# Nanobody design against an archaeal ArsR-type helix-turn-helix protein

Target, an archaeal HTH arsR-type domain-containing protein (possibly a single domain of it): MAIIGSAKKELLEAIGREPSHGYELSERVGISKSSVYDHLGDLFESDLVKFKKRGRRKVYELTDKGEKLLEALE

Starting nanobody: EVQLVESGGGLVQPGGSLRLSCVGSGRVISDNAMGWYRQAPGQEPEFLARILKYGLTFYADSVKGRFTISRDLAKSTVYLQMDYLKPEDTAVYYCNARWVKGDGDAWGQGTQVTVSS

This is the structural model for those sequences.
């Protein structure tokens, strides 16, 4: 739990600031779209993020576990 | 029914301070991420600050160091302390609760802040 890649940590921070689509996260974090979706998949499987549909797209937000992990990394 | 009611706005001179309050019904404050936004006439809404369910906070760069979000769960209230106010801070300020009831946000009616000499 104390070891998480910098891209995943940056994604958690960006999502915590504001729930976001994958496209927005790619720009805000500065990594490719394919890498963003790979990381989001990993974060989702670890129960660190969840999503809800707004329109045709998924909007990601932190789970309770995700917020607690991010707080511990700060 | 989810309700958010902002208060504390008003007229203040540059360099002054205000504390905005947002009272939430039921468990809105304790169960949800809470945020503050503002909107000046003719401009898009601007995110200012957010406090997450367990207390983690985020700030927009434009207000970091001058504004502080906090909450008092016993009073079902979220605060925005605004210090060193500038004319550019003039706007209607809105309290927001994220992902309430049916995946929508809840918004208050807004409170006007005017910074003018």
């Amino acid at each position: 739990m104390a070891i998480i890649g910098s891209a995943k940590k940056e994604l958690l921070e960006a999502i915590g600031r504001e729930p976001s689509h994958g496209y927005e996260l790619s720009e805000r974090v500065g990594i490719s779209k394919s890498s963003v979706y790979d990381h989001l998949g990993d974060l989702f499987e670890s129960d660190l993020v969840k999503f809800k549909k707004r329109g045709r797209r998924k909007v990601y937000e932190l789970t309770d576990k995700g917020e607690k992990l991010l707080e511990a990394l700060e | 029914e989810v309700q958010l009611v902002e208060s504390g706005g008003g007229l203040v001179q540059p360099g002054g301070s205000l504390r905005l309050s947002c009272v939430g019904s039921g468990r809105v404050i304790s169960d949800n991420a809470m945020g503050w936004y503002r909107q000046a006439p003719g401009q898009e809404p601007e995110f200012l600050a957010r406090i997450l369910k367990y207390g983690l906070t985020f700030y927009a760069d434009s207000v970091k160091g001058r504004f502080t979000i906090s909450r008092d769960l016993a009073k079902s209230t979220v605060y925005l302390q605004m210090d060193y106010l500038k004319p550019e801070d003039t706007a209607v300020y809105y309290c927001n609760a994220r992902w309430v009831k049916g995946d929508g946000d809840a918004w208050g009616q807004g409170t006007q802040v005017t910074v003018s000499s």

The site spans two helical stretches of the target, around R17 and E67, plus a loop at P19 and neighboring strands. The nanobody's CDR2 lies against the helices, while W99 of CDR3 rests on target P19, K52, R54, V59 and E61.

All structures and binding outcomes here are computed predictions, not measurements. Residues are numbered sequentially along each chain, not by an antibody scheme. Each round makes one mutation in the template, the best design so far.

## 1. R98L

R98L comes out ahead in the prediction and becomes the template. In CDR3, the arginine only grazes target E18 and P19, whereas leucine packs against P19. A nonpolar side chain plausibly suits the proline ring better. The gain comes even though binder D103 loses its salt bridge to target K52 and its backbone hydrogen bond to target R54.

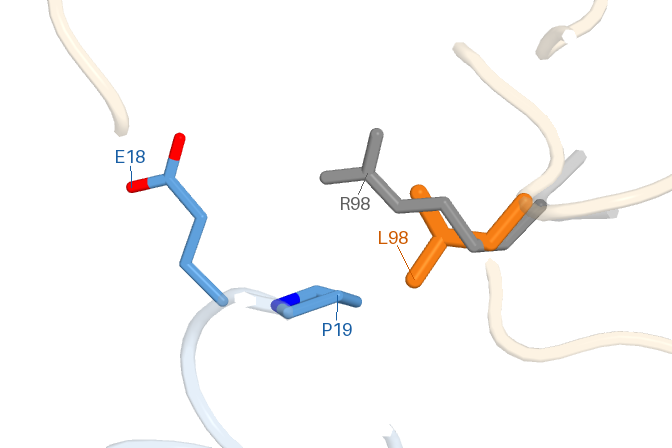
R98L beside target E18 and P19, with the old side chain in gray, the new one in orange and target residues in blue. The close-ups each come from a single predicted structure, whose polar contacts are dashed; the text counts only contacts that most of the models share.

## 2. F58D

With F58D, predicted affinity falls sharply, and the template stays. The CDR2 phenylalanine lies across target E13, G16 and R17, but the aspartate variant cannot be placed reliably on the target. Losing a broad nonpolar face and putting a negative charge near E13 probably outweigh any attraction to R17.

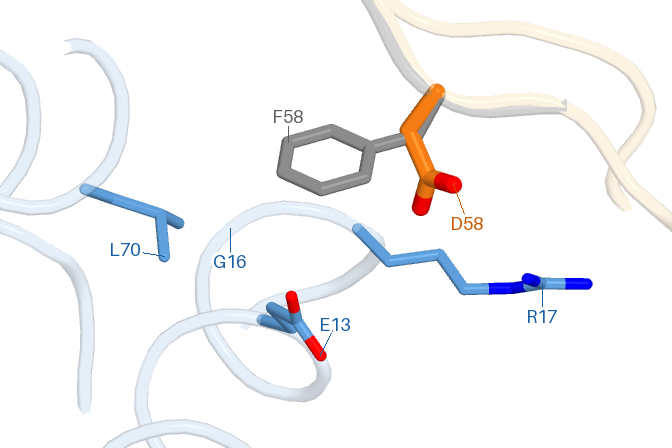
F58D laid onto the earlier design's pose, with target E13, G16, R17 and L70.

## 3. Y54K

Y54K is a poorer predicted binder and is dropped. This CDR2 tyrosine packs along target D64, E67 and K68 and hydrogen-bonds to D64. Lysine forms a salt bridge with D64 and keeps the backbone bond to E67, but no longer packs on K68. The ring's coverage of the helix seems worth more than the added charge pair.

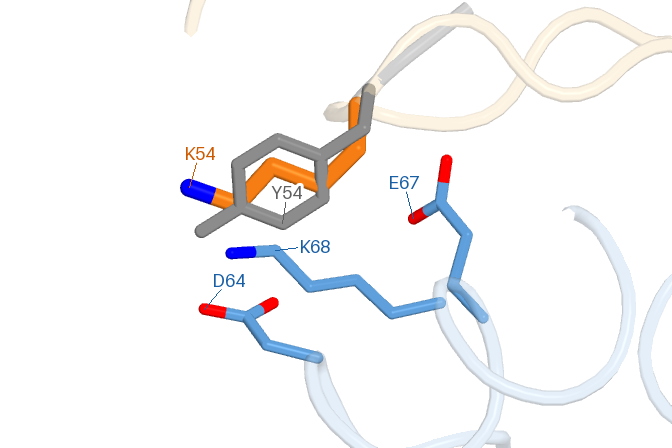
Y54K with target D64, E67 and K68.

## 4. L98D

The calculation disfavors L98D, so leucine remains. Aspartate hardly reaches target P19, giving up the packing gained in round 1. With both arginine and aspartate trailing leucine, this position appears to prefer nonpolar contact to either charge.

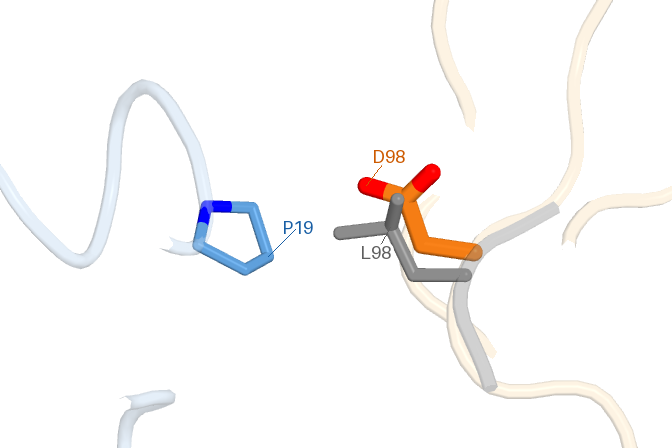
L98D beside target P19.

## 5. L52G

L52G is predicted to weaken binding and is not kept. The CDR2 leucine sits against target G16 and E67, while glycine leaves only a faint contact with E67. Its neighbors suffer too: binder K53 loses its salt bridge to target D64, and binder Y54 loses its hydrogen bond to D64 and its packing on K68. The side chain at 52 may help seat the whole loop.

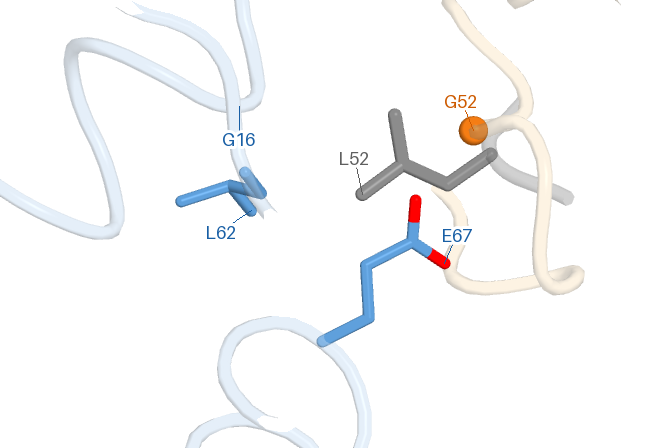
L52G with target G16, L62 and E67.

## 6. Y59K

Y59K leaves predicted affinity about level, and the template keeps its tyrosine. Either residue at this CDR2 position hydrogen-bonds to target R17 through its own backbone, which likely explains why the side chain makes little difference.

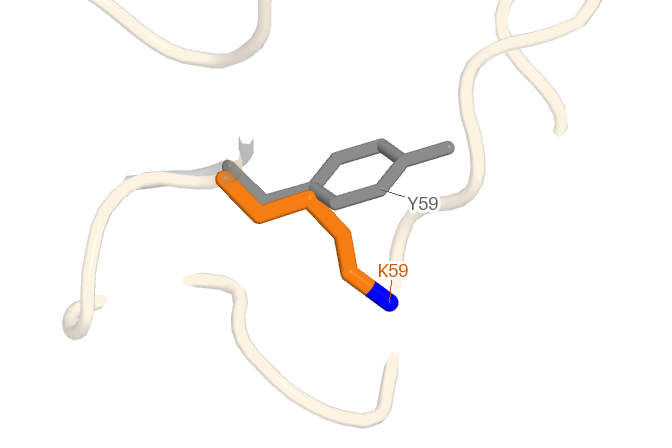
Y59K, with no target residue close enough to be drawn.

## 7. L52I

L52I comes out far behind in the prediction and is discarded. Leucine's packing on target G16 and E67 gives way to a complex with no dependable pose. Isoleucine branches closer to the backbone and may fit badly here, but the contacts do not explain so large a loss from so modest a change.

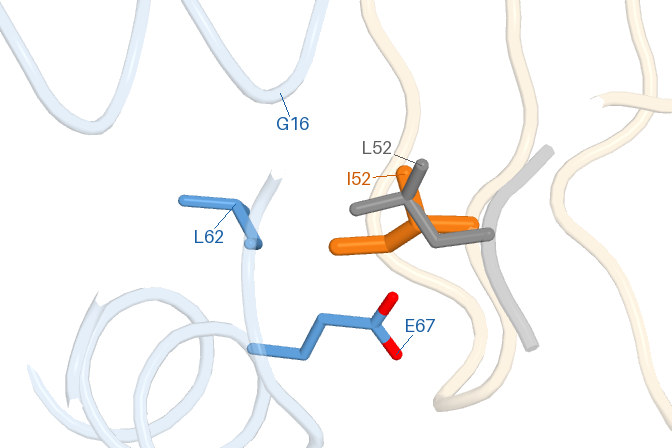
L52I with target G16, L62 and E67.

## 8. F58Y

Predicted affinity falls with F58Y, so phenylalanine stays. Tyrosine still covers target G16 and R17 but loses E13. Elsewhere, binder L56 lets go of target E67, and binder D105 loses a salt bridge to target R54, although binder D103 regains its backbone bond there. The added hydroxyl may shift the pose, suggesting that this patch prefers a plain nonpolar ring.

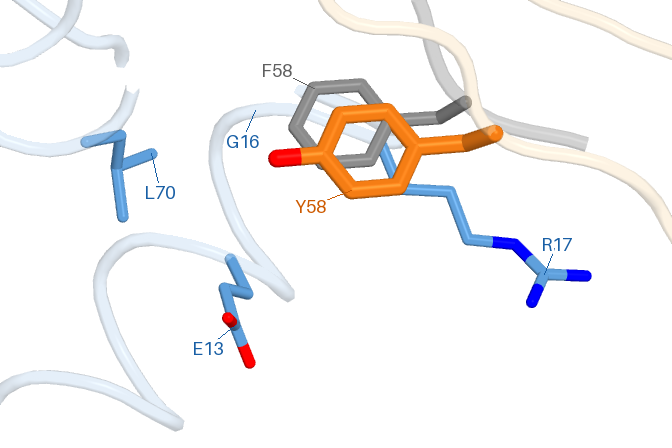
F58Y with target E13, G16, R17 and L70.

## 9. Y54D

Y54D is strongly disfavored by the calculation and is set aside. The model finds no convincing arrangement once the tyrosine spanning target D64, E67 and K68 is gone. Aspartate removes the ring and brings a negative charge to a largely acidic helix face, which may be why it fares worse than lysine.

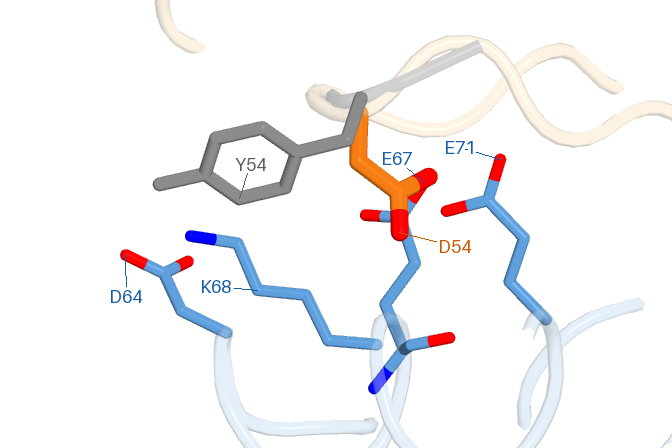
Y54D laid onto the earlier design's pose, with target D64, E67, K68 and E71.

## 10. G102S

G102S makes essentially no difference to predicted binding and is not adopted. Neither residue at this CDR3 position keeps a consistent contact with the target. The hydrogen bond from binder W99 to target E61 and the salt bridge from binder D105 to target R54 both disappear, at no evident cost.

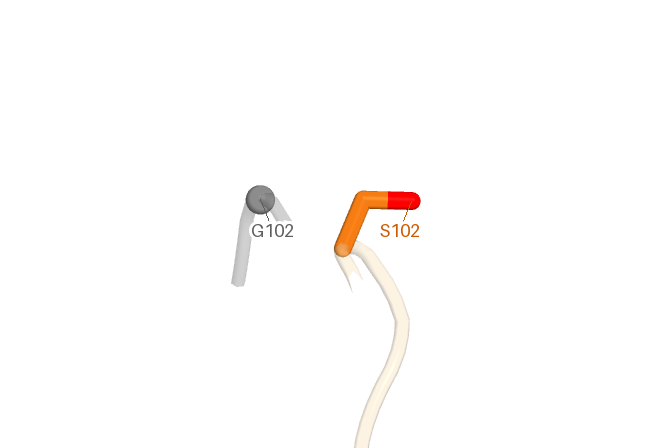
G102S, with no target residue near enough to be drawn.

## 11. L56S

L56S comes out behind in the prediction, leaving the template unchanged. The CDR2 leucine packs on target E67 and L70, and its backbone hydrogen-bonds to E67. Serine merely brushes target E67, E71 and E74. It is probably too small and polar to cover L70, and the backbone bond goes as well.

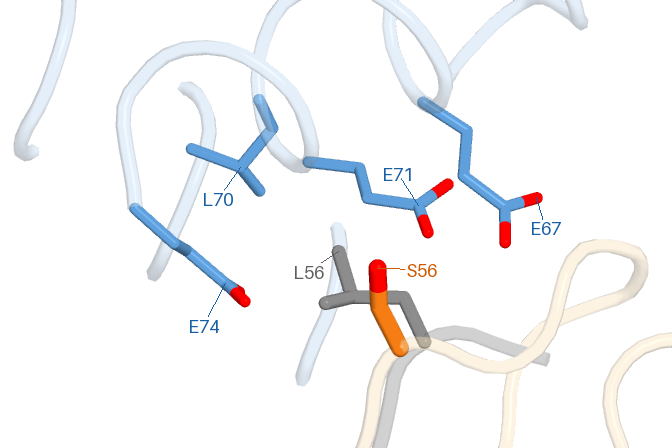
L56S with target E67, L70, E71 and E74.

## 12. L52R

L52R is predicted to strengthen binding and joins R98L in the template. Arginine preserves the packing on target G16 and E67, extends it to L62, hydrogen-bonds to the G16 backbone and forms a salt bridge with target E61. Its long, flexible stem appears to fill leucine's role, as glycine and isoleucine do not, while its charged tip reaches new partners.

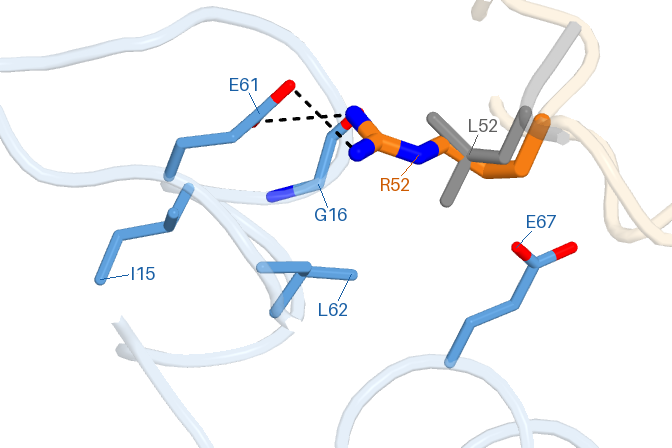
L52R with target I15, G16, E61, L62 and E67.

## 13. Y54D

On the updated template, Y54D is again a far poorer predicted binder and is rejected. Tyrosine's contacts with target D64, E67 and K68 are gone, and no trustworthy pose emerges. The added contacts of binder R52 evidently cannot offset an aspartate facing this helix.

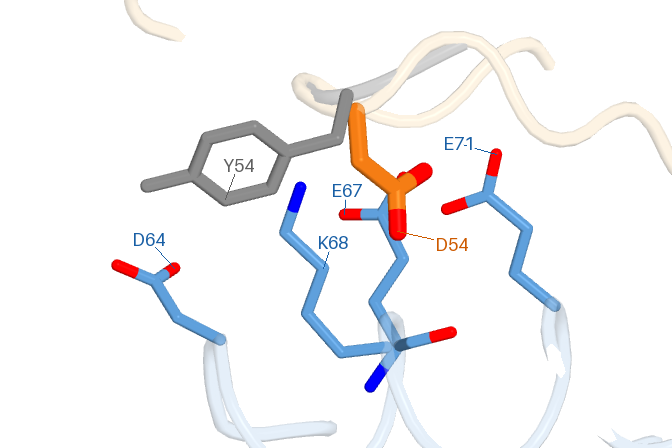
Y54D laid onto the preceding template's pose, with target D64, E67, K68 and E71.

## 14. K53R

Predicted affinity rises with K53R, which is carried forward. Both residues at this CDR2 position form a salt bridge with target D64. Nearby, binder R52 gains a hydrogen bond to the target L62 backbone, while binder Y54 loses its hydrogen bond to D64. Arginine's broader charged group may seat the loop better, though the contacts alone do not settle the cause.

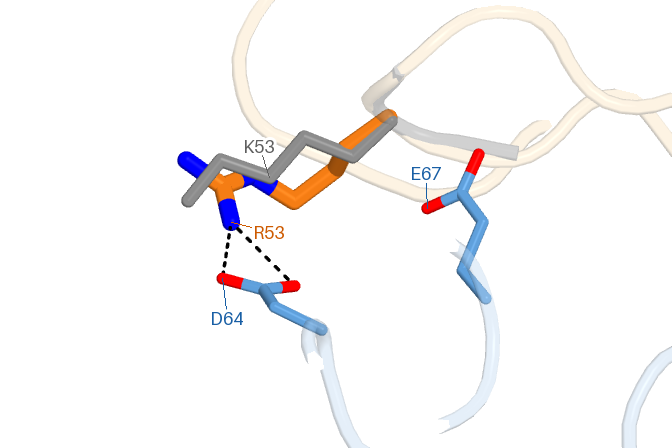
K53R with target D64 and E67.

## 15. D103L

D103L is disfavored by the calculation, and aspartate is retained. This CDR3 aspartate only skims target K53, R54 and G55, and leucine makes no lasting contact. The larger change is at binder W99, which leaves target P19 and R54, loses its hydrogen bond to E61 and picks up target K50 and F51. D103 may therefore matter indirectly, by keeping CDR3 in position near the basic strand.

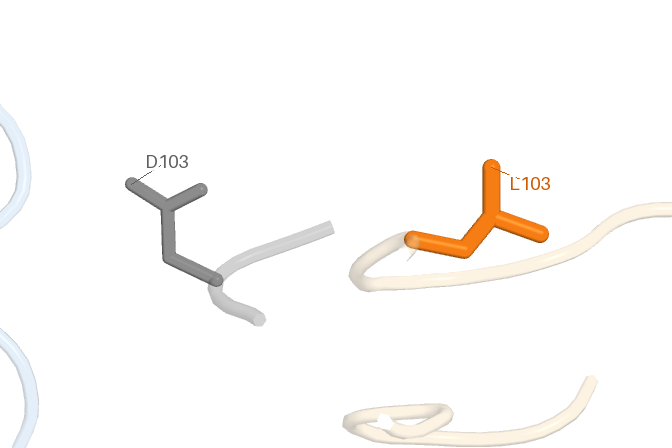
D103L with the old binder laid onto the new pose and no target residue close enough to be drawn.

## 16. Y54R

Y54R is predicted to weaken binding, so the template keeps its tyrosine. Arginine leaves target D64 for a salt bridge with E71, and it still packs on K68 but now sets a like charge beside it. Binder residues 54 to 56 lose their backbone hydrogen bonds to target E67, and binder R52 loses its bond to L62. As with lysine, a salt bridge does not seem to make up for the ring.

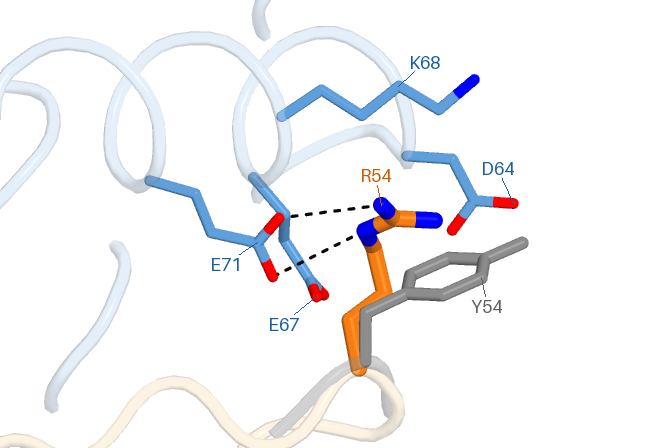
Y54R with target D64, E67, K68 and E71.

## The final design and what the target wants

The best design is R98L+L52R+K53R, a far better predicted binder than the start, with a confidently modelled interface.

Final sequence: EVQLVESGGGLVQPGGSLRLSCVGSGRVISDNAMGWYRQAPGQEPEFLARIRRYGLTFYADSVKGRFTISRDLAKSTVYLQMDYLKPEDTAVYYCNALWVKGDGDAWGQGTQVTVSS

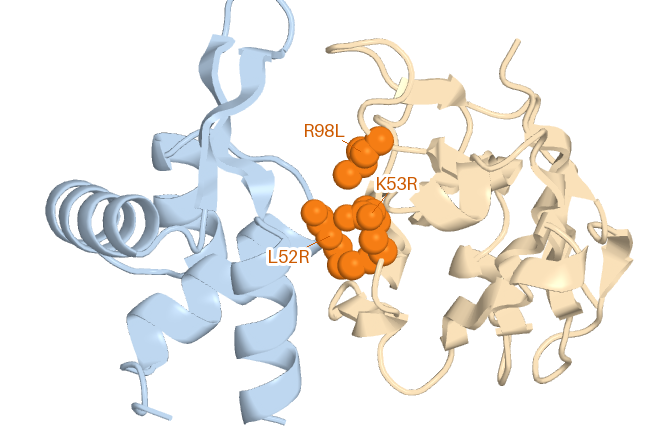
The whole final complex, with the target in pale blue, the binder in pale orange and the side chains that differ from the start as orange spheres.

The predictions favor a CDR2 that combines positive charge with close packing. Arginine does best of the residues tried at binder 52, reaching target E61 and the backbone of G16 and L62, and it outperforms lysine at binder 53, opposite target D64. Binder 54 prefers tyrosine along target D64, E67 and K68, with the backbone of binder 54 to 56 bonded to E67. Leucine at binder 56 and phenylalanine at 58 cover target L70, with the ring also lying over E13, G16 and R17.

In CDR3, the calculation favors leucine at 98 against target P19 and aspartate over leucine at 103. Binder W99 spans P19 and the target's strands, while framework Y37 and F47 meet target E18, though none of these three is tested by mutation. Binder 59 and 102 tolerate the one substitution tried at each.

The largest predicted losses come from aspartate at binder 54 or 58 and isoleucine at 52. The predictions also argue against shrinking 52 or 56, adding a hydroxyl at 58, placing a charge at 98, or trading the ring at 54 for a positive side chain, even one that makes a salt bridge.